# Designing a minibinder against a Streptomyces ASCH domain

A protein surface that mixes greasy side chains, positive charges and exposed backbone poses a chemical problem: a binder must cover the nonpolar parts without leaving buried polar groups unpaired. Such a surface occurs on our target, an ASCH domain-containing protein from Streptomyces, and the binder is a helical miniprotein of 74 residues. All structures and binding outcomes here come from computation, and none has been checked by experiment.

Target sequence: MRALTIRQPWAGAIVHQTKRVENRTWKLPAAHHGARILIHAGAQPDKTAEVNGPNLDVYSAIIGVATITGCHWSSEWQCCGYWAFENTYHWTLSDVIALPEPVPAKGALGFWTPSDDIVNAALRQDTAVAR

Starting binder: NNHANPDVQAETAMMKALFRYRRAGDEEGAQAVIDEFIDYSVENFGLSVEEARRNLAQVVADPEALDLDEVLAQ

Predicted structure:
Amino acid sequence: MRALTIRQPWAGAIVHQTKRVENRTWKLPAAHHGARILIHAGAQPDKTAEVNGPNLDVYSAIIGVATITGCHWSSEWQCCGYWAFENTYHWTLSDVIALPEPVPAKGALGFWTPSDDIVNAALRQDTAVAR
Amino acid sequence: NNHANPDVQAETAMMKALFRYRRAGDEEGAQAVIDEFIDYSVENFGLSVEEARRNLAQVVADPEALDLDEVLAQ
Repeated sequence: MRALTIRQPWAGAIVHQTKRVENRTWKLPAAHHGARILIHAGAQPDKTAEVNGPNLDVYSAIIGVATITGCHWSSEWQCCGYWAFENTYHWTLSDVIALPEPVPAKGALGFWTPSDDIVNAALRQDTAVAR
Repeated sequence: NNHANPDVQAETAMMKALFRYRRAGDEEGAQAVIDEFIDYSVENFGLSVEEARRNLAQVVADPEALDLDEVLAQ
């Protein structure tokens, strides 16, 4: 199972707020279309972001799970909602779960593979989806 | 700048340079970019050198992520 590292507050906006698009400079690889991924909050914040609210202060940890549903490019700001920036690829997200207990982990570039122990600790909390 | 994660910008720049050097047959230039990727991963994510090499191998194996035609066209 792959993880994607996202700087706060954007990672928290996905798992705790309404952000359902990830803005990326490159096209989503075909192997990841429809993939369920771990949302990892990076070690450093994006200091330029103006997102407010609770639960935006967890770093270096897996904080959620999401499904990547699609990818499109747009030159138009907010083409697919409030969180979509202009002149970027939009990776759309669904079935977002926030982990009650974030799982500490180092981040990495791109889609990366956490250790089995980290994945299992995260997915044990995802069993609440079967509720 | 605030429209793209600085880590994503750094990854994009390094991968563009790596693919350009490899296409040109410039192994010295390619190795310099590999060393830069490792240093970035150690400094910014706290990875070991071995973990950073594994991460680089995963990033390089996803060439469709970079759209090589656009990357190489500049």

In the starting model, the binder's first helix lies against the target's Arg7 and its Arg24 to Trp26 stretch, while the second and third helices meet the target loop from Lys106 to Gly110. Each step makes substitutions in the best design so far and is compared with it.

Step 1. With D7Q and L47K, the design is predicted to bind worse, and both are dropped. The binder's Asp7 forms a salt bridge with the target's Arg7, whereas neutral Gln7 only rests against it. Lys47 gives up the leucine's packing on target Lys106, instead touching Ala108 and hydrogen bonding to the Gly107 backbone. The binder also shifts, losing its Tyr40 contact with target Leu109. The lost charge pair may matter, as may a new positive charge near Lys106.

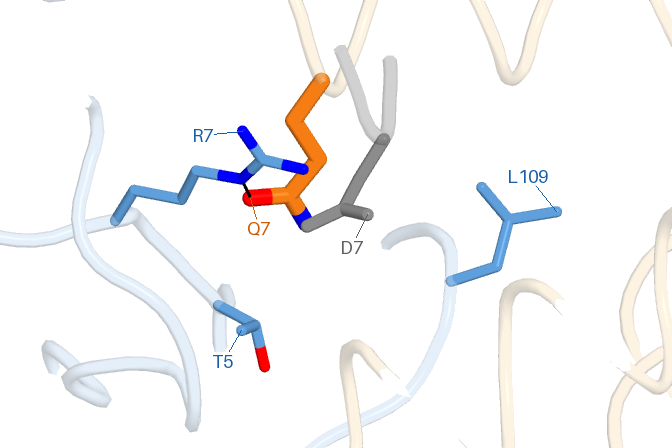
D7Q beside the target's Thr5, Arg7 and Leu109, with the old side chain gray, the new one orange and target residues blue. Only one of the repeated predictions is pictured each time, with dashes for its possible hydrogen bonds; the discussion ignores those that don't recur across predictions.

Step 2. F45M, D62I and D67R bring a large predicted loss and are discarded. No reliable pose emerges, so we can reason only from the old contacts. The binder's Phe45 covers the target's Gly107, Ala108 and Leu109, where a flexible methionine may fit less well than a flat ring. Isoleucine cannot reproduce the hydrogen bond from Asp62 to target His32. Asp67 has no stable contact to lose.

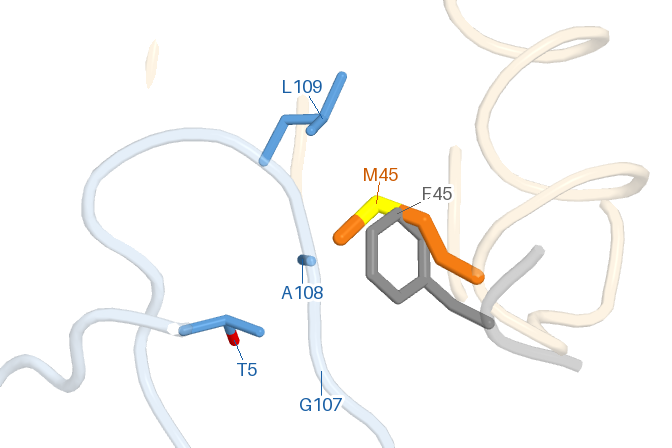
F45M with the target's Thr5, Gly107, Ala108 and Leu109.

Step 3. F37W, L66Y and E70Y leave predicted binding about the same, so they are not kept. The binder's Trp37 sits on target Leu109 as the phenylalanine does. Tyr66 reaches the target's Trp26, and Tyr70 leans on the target's Lys27 and Tyr89, hydrogen bonding to the latter. Added contacts do not necessarily add up to a better interface.

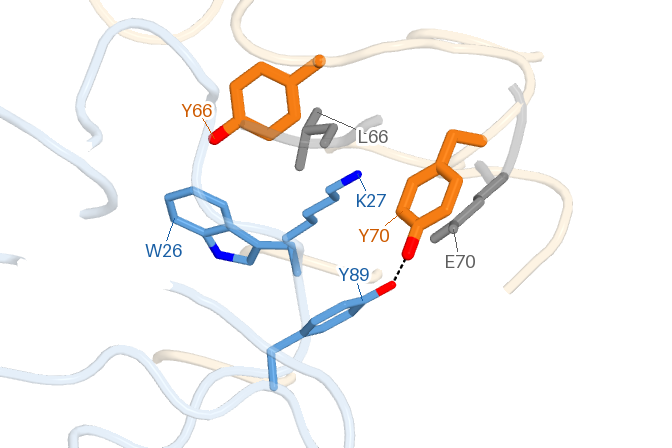
E70Y and L66Y near the target's Trp26, Lys27 and Tyr89, with the old binder laid onto the new pose.

Step 4. After E11L and E70K, predicted binding is much weaker, and the pair is rejected. The model cannot place this variant with confidence. The binder's Glu11 lies against the target's Trp26 and Leu109 and hydrogen bonds to the Gly110 backbone. Leucine offers a greasy surface but would leave that backbone group unpaired. This seems the likelier cause, since Glu70 only grazes target Tyr89.

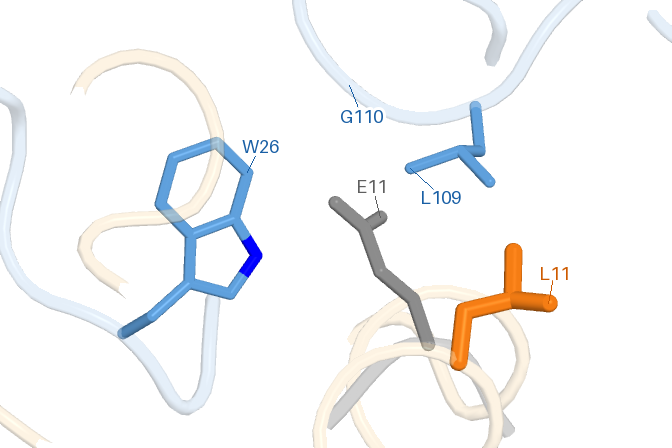
E11L among the target's Trp26, Leu109 and Gly110.

Step 5. T12V and N55I are expected to reduce affinity sharply and are set aside. The pose is again uncertain. Each substitution removes a hydrogen-bonding group from the binder: the Thr12 hydroxyl that meets target Thr25, and the Asn55 amide that meets the backbone of target Leu109. A nonpolar replacement of similar size cannot do either job, although we cannot tell which loss weighs more.

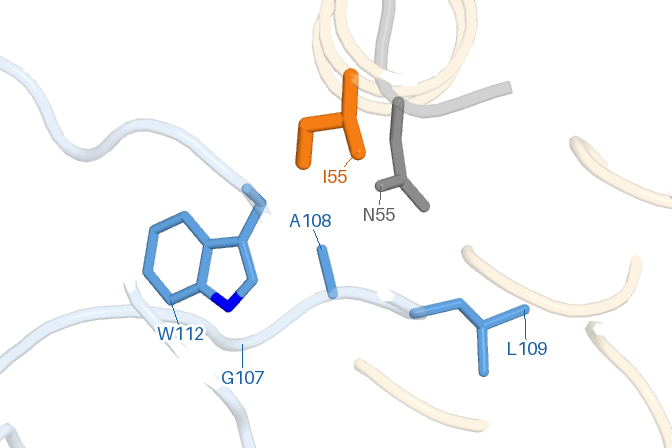
N55I with the target's Gly107, Ala108, Leu109 and Trp112.

Step 6. L47M with E64T gives a large predicted loss, and neither is retained. No dependable complex is modelled. The binder's Leu47 packs against target Lys106, while Glu64 hardly reaches target Lys27, and these contacts do little to explain so large an effect. Leu47 is also replaced in step 1, which hints that its branched shape matters.

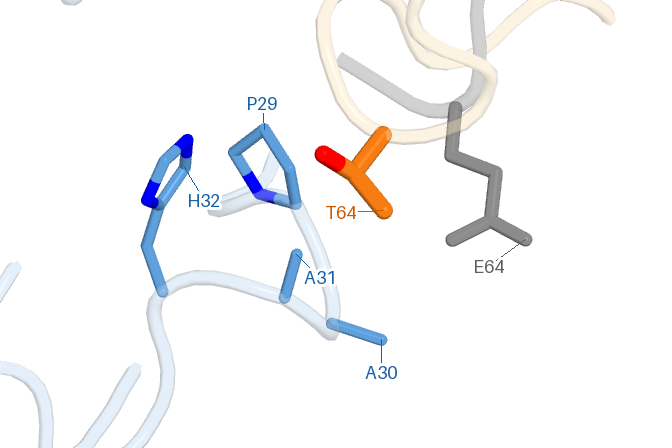
E64T near the target's Pro29, Ala30, Ala31 and His32, with the variant laid onto the earlier design's pose.

Step 7. The variant with N5F, V8I and G46P is predicted to bind far worse and is abandoned. It has no trustworthy pose. The binder's Gly46 hydrogen bonds through its backbone to target Lys106, and proline, with its restricted geometry, could distort that loop. Extra bulk might also crowd the target's Arg24 and Thr25, where Val8 sits, or its Arg7, which Asn5 brushes.

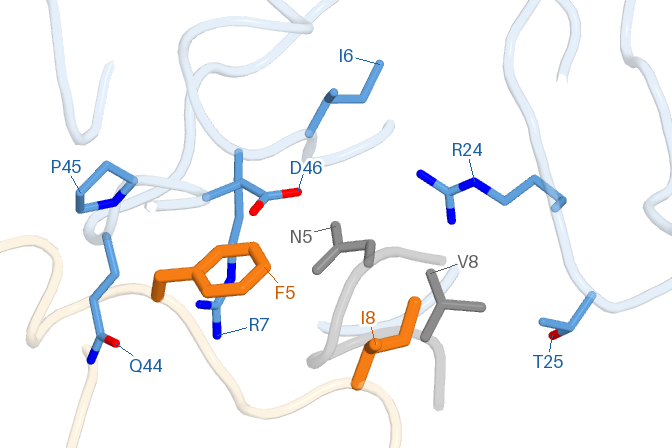
V8I and N5F near the target's Ile6, Arg7, Arg24, Thr25 and Asp46, with the variant laid onto the earlier design's pose.

Step 8. A4V and N5D yield a predicted gain, and this becomes the best design so far. The binder's Val4 reaches target Thr25, with which alanine makes no lasting contact. Asp5 turns a glancing touch on target Arg7 into packing, a salt bridge and a hydrogen bond to its backbone. Binder Pro6 also gains contact with target Asp46. An acid beside an arginine makes chemical sense, but the two substitutions are not tested separately.

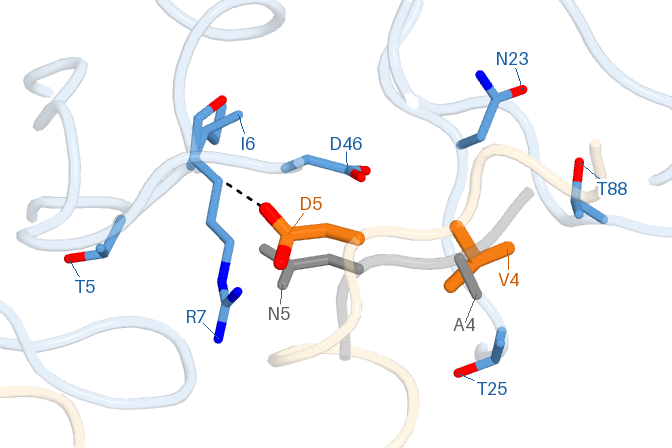
N5D and A4V with the target's Thr5, Ile6, Arg7, Thr25 and Asp46.

Step 9. With F37I and E64Y, predicted binding is essentially unchanged, and the step 8 design stays. The smaller Ile37 almost loses touch with target Leu109, and binder Tyr40 also leaves it, but the binder's Asn55 and Val59 now pack there, perhaps compensating. Position 64 only skims target Pro29, whether it is glutamate or tyrosine.

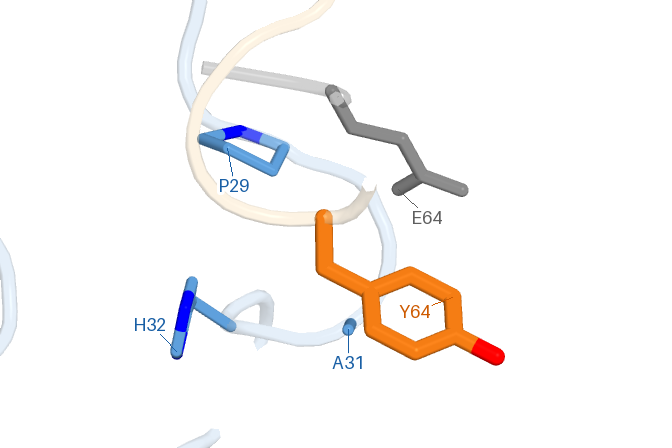
E64Y near the target's Pro29, Ala31 and His32, with the old binder laid onto the new pose.

Step 10. Q9V, R22L and P63W are expected to enhance affinity greatly, and all are carried forward. The binder's Pro63 has no steady partner, but Trp63 packs against the target's Trp26. Nearby, binder Asp62 and Leu66 settle against the target's His32 and Lys27, respectively. Val9 barely meets target Thr25, and position 22 remains away from the interface. The aromatic pairing is the most plausible source of the gain, though removing a helix proline or changing the other positions could help the fold.

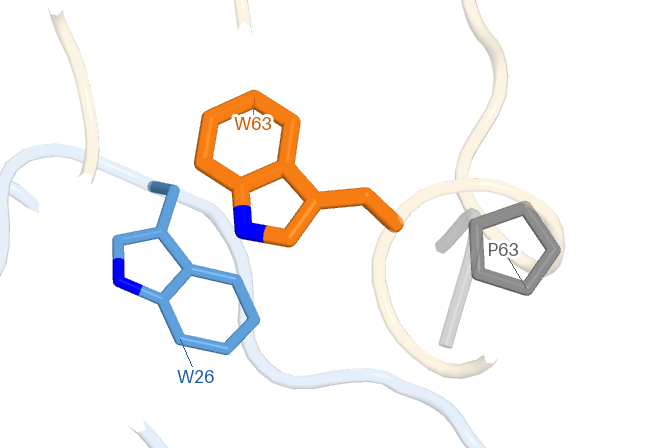
P63W with the target's Trp26.

Step 11. Predicted binding is far weaker with D62I, L66W and Q74L, which are dropped. The binder's Asp62 now makes a salt bridge with target Arg2 as well as its hydrogen bond to His32, and Ile62 loses both. Leu74 loses the glutamine's hydrogen bond to target Tyr89, and binder Gln58 parts from target Thr113. Trp66 adds contact with target Trp26, evidently without making up the difference. D62I also appears in step 2, which strengthens the suspicion that this position needs its polar group.

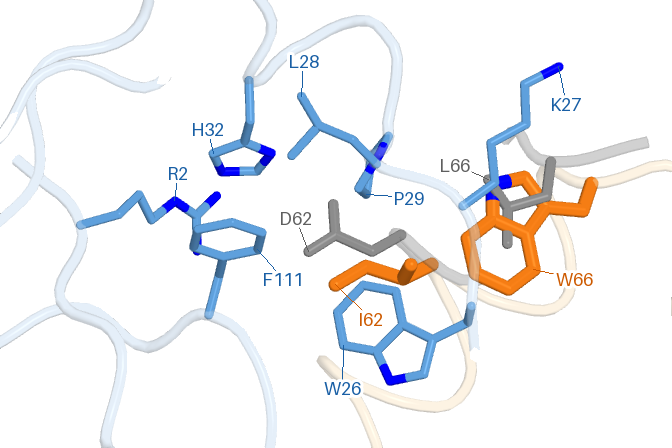
D62I and L66W with the target's Arg2, Trp26, Lys27, Pro29 and His32.

Step 12. D5N, E43R and E70D make no appreciable predicted difference and are not adopted. Returning to Asn5 removes the binder's salt bridge and hydrogen bond from this position to target Arg7, while positions 43 and 70 have little or no contact before or after. The Asp5 interactions therefore look dispensable in this design, a caution against crediting them with the whole gain in step 8.

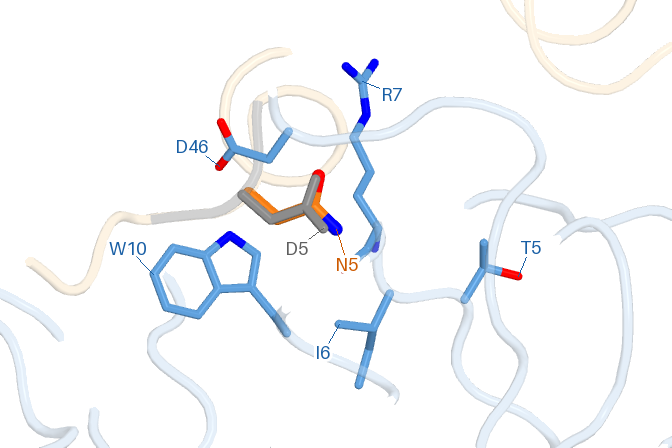
D5N with the target's Thr5, Ile6, Arg7, Trp10 and Asp46.

Step 13. Given H3N and E11Q, the design is predicted to bind about as well as before, so the step 10 design stands. Binder position 3 trades the target's Asp46 and Thr48 for its Phe85. Gln11 keeps the glutamate's packing on the target's Trp26 and Leu109 and its hydrogen bond to the Gly110 backbone. Read with step 4, this suggests that position 11 needs hydrogen bonding more than charge.

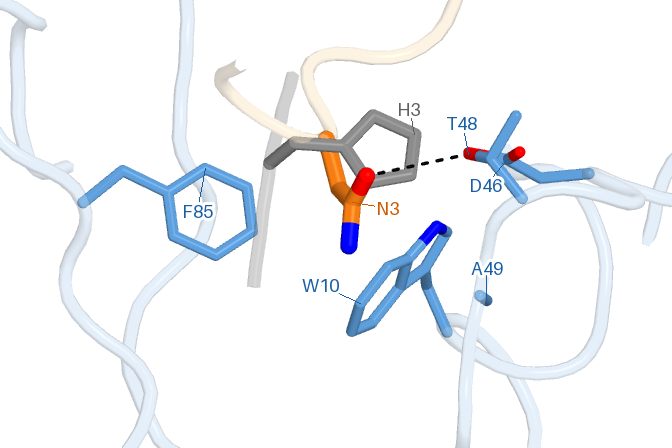
H3N near the target's Trp10, Asp46, Thr48, Ala49 and Phe85.

Step 14. T12S and M14L make predicted binding stronger, and the variant becomes the best design so far. The binder's Ser12 gives up the threonine's hydrogen bond to target Thr25 and lies against Trp26 instead. Binder Val8 also gains contact with that ring, while Val4 leaves Thr25. Leu14, like methionine, only grazes target Leu109. A smaller residue at 12 may let the helix settle onto Trp26. The Thr25 hydrogen bond appears optional, which shifts suspicion in step 5 toward N55I.

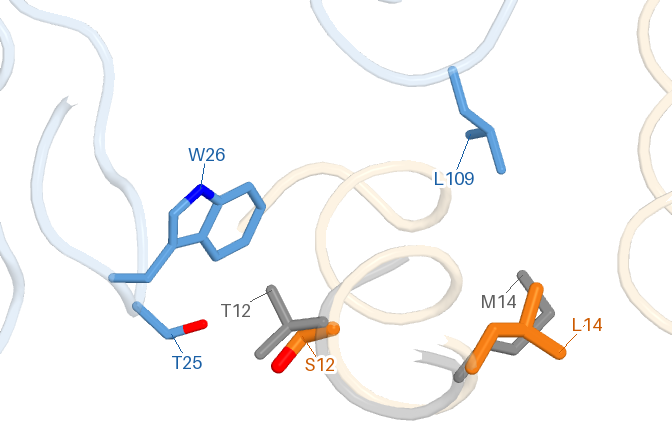
T12S and M14L with the target's Thr25, Trp26 and Leu109.

Step 15. P6I and E11P produce a large predicted loss and are rejected. The binder's Pro11 still touches target Leu109 but loses Trp26 and the Gly110 hydrogen bond, and proline probably disturbs the helix too. Ile6 retains little of the old packing on the target's Arg7 and Asp46. Binder Ser12 comes off Trp26, and binder Asp5 ends up near the like-charged target Glu22.

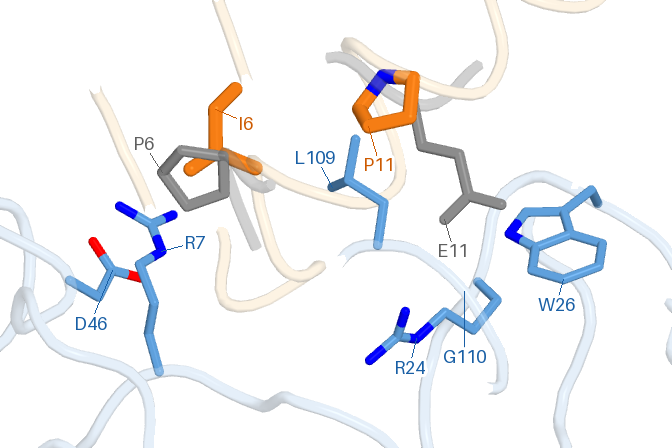
E11P and P6I with the target's Arg7, Arg24, Trp26, Asp46, Leu109 and Gly110.

Step 16. N2A and L66A are expected to reduce affinity substantially, and neither is kept. The binder's Ala2 exchanges packing on target Phe85 for a backbone hydrogen bond to Thr48. Ala66 still touches the target's Trp26 and Pro29 but no longer Lys27. More tellingly, the binder's Val8, Glu11 and Ser12 all lose contact with Trp26. Leu66 may support the whole cluster around that ring, though N2A could also move the first helix.

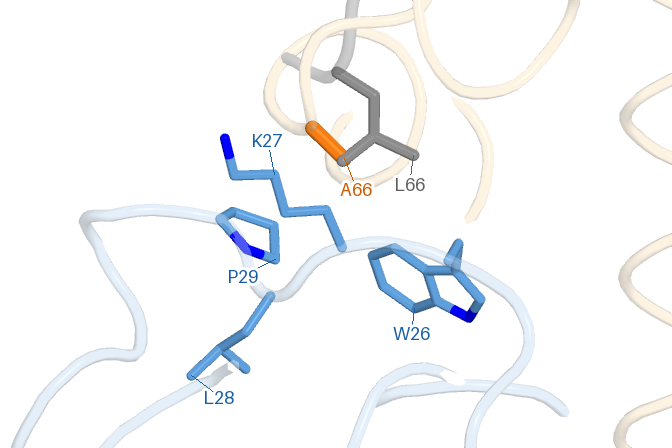
L66A with the target's Trp26, Lys27, Leu28 and Pro29.

The best design overall comes from step 14 and carries A4V, N5D, Q9V, T12S, M14L, R22L and P63W. It is predicted to bind far better than the starting binder, with a confidently modelled interface.

Final binder: NNHVDPDVVAESALMKALFRYLRAGDEEGAQAVIDEFIDYSVENFGLSVEEARRNLAQVVADWEALDLDEVLAQ

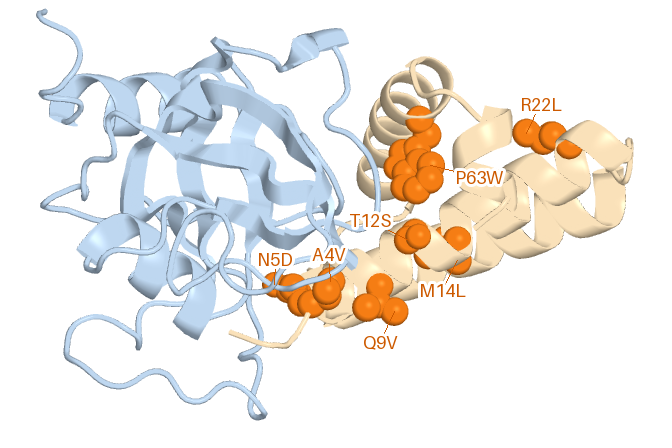
The whole final complex, with the target pale blue, the binder pale orange and side chains that differ from the start as orange spheres.

The predictions favor a binder that surrounds the target's Trp26, using an aromatic residue at binder position 63, leucine at 66, valine at 8 and a small serine at 12. They also favor nonpolar cover for the target's Lys106 to Leu109 stretch, supplied by the binder's Phe45 and Leu47, with more latitude at position 37.

Among the binder's polar residues, the models prefer glutamate or glutamine at 11 and asparagine at 55 to pair with the target's backbone, and aspartate at 62 for the target's Arg2 and His32. An acid at 7 suits target Arg7, while one at 5 seems optional. Because substitutions come in groups, these assignments remain inferences. The changes to avoid, by these predictions, are hydrophobic replacements at 11, 55 and 62, proline at 11 or 46, and trimming Leu66 to alanine. Adding aromatic bulk at the peripheral positions 64 and 70 brings no predicted benefit in the combinations tried.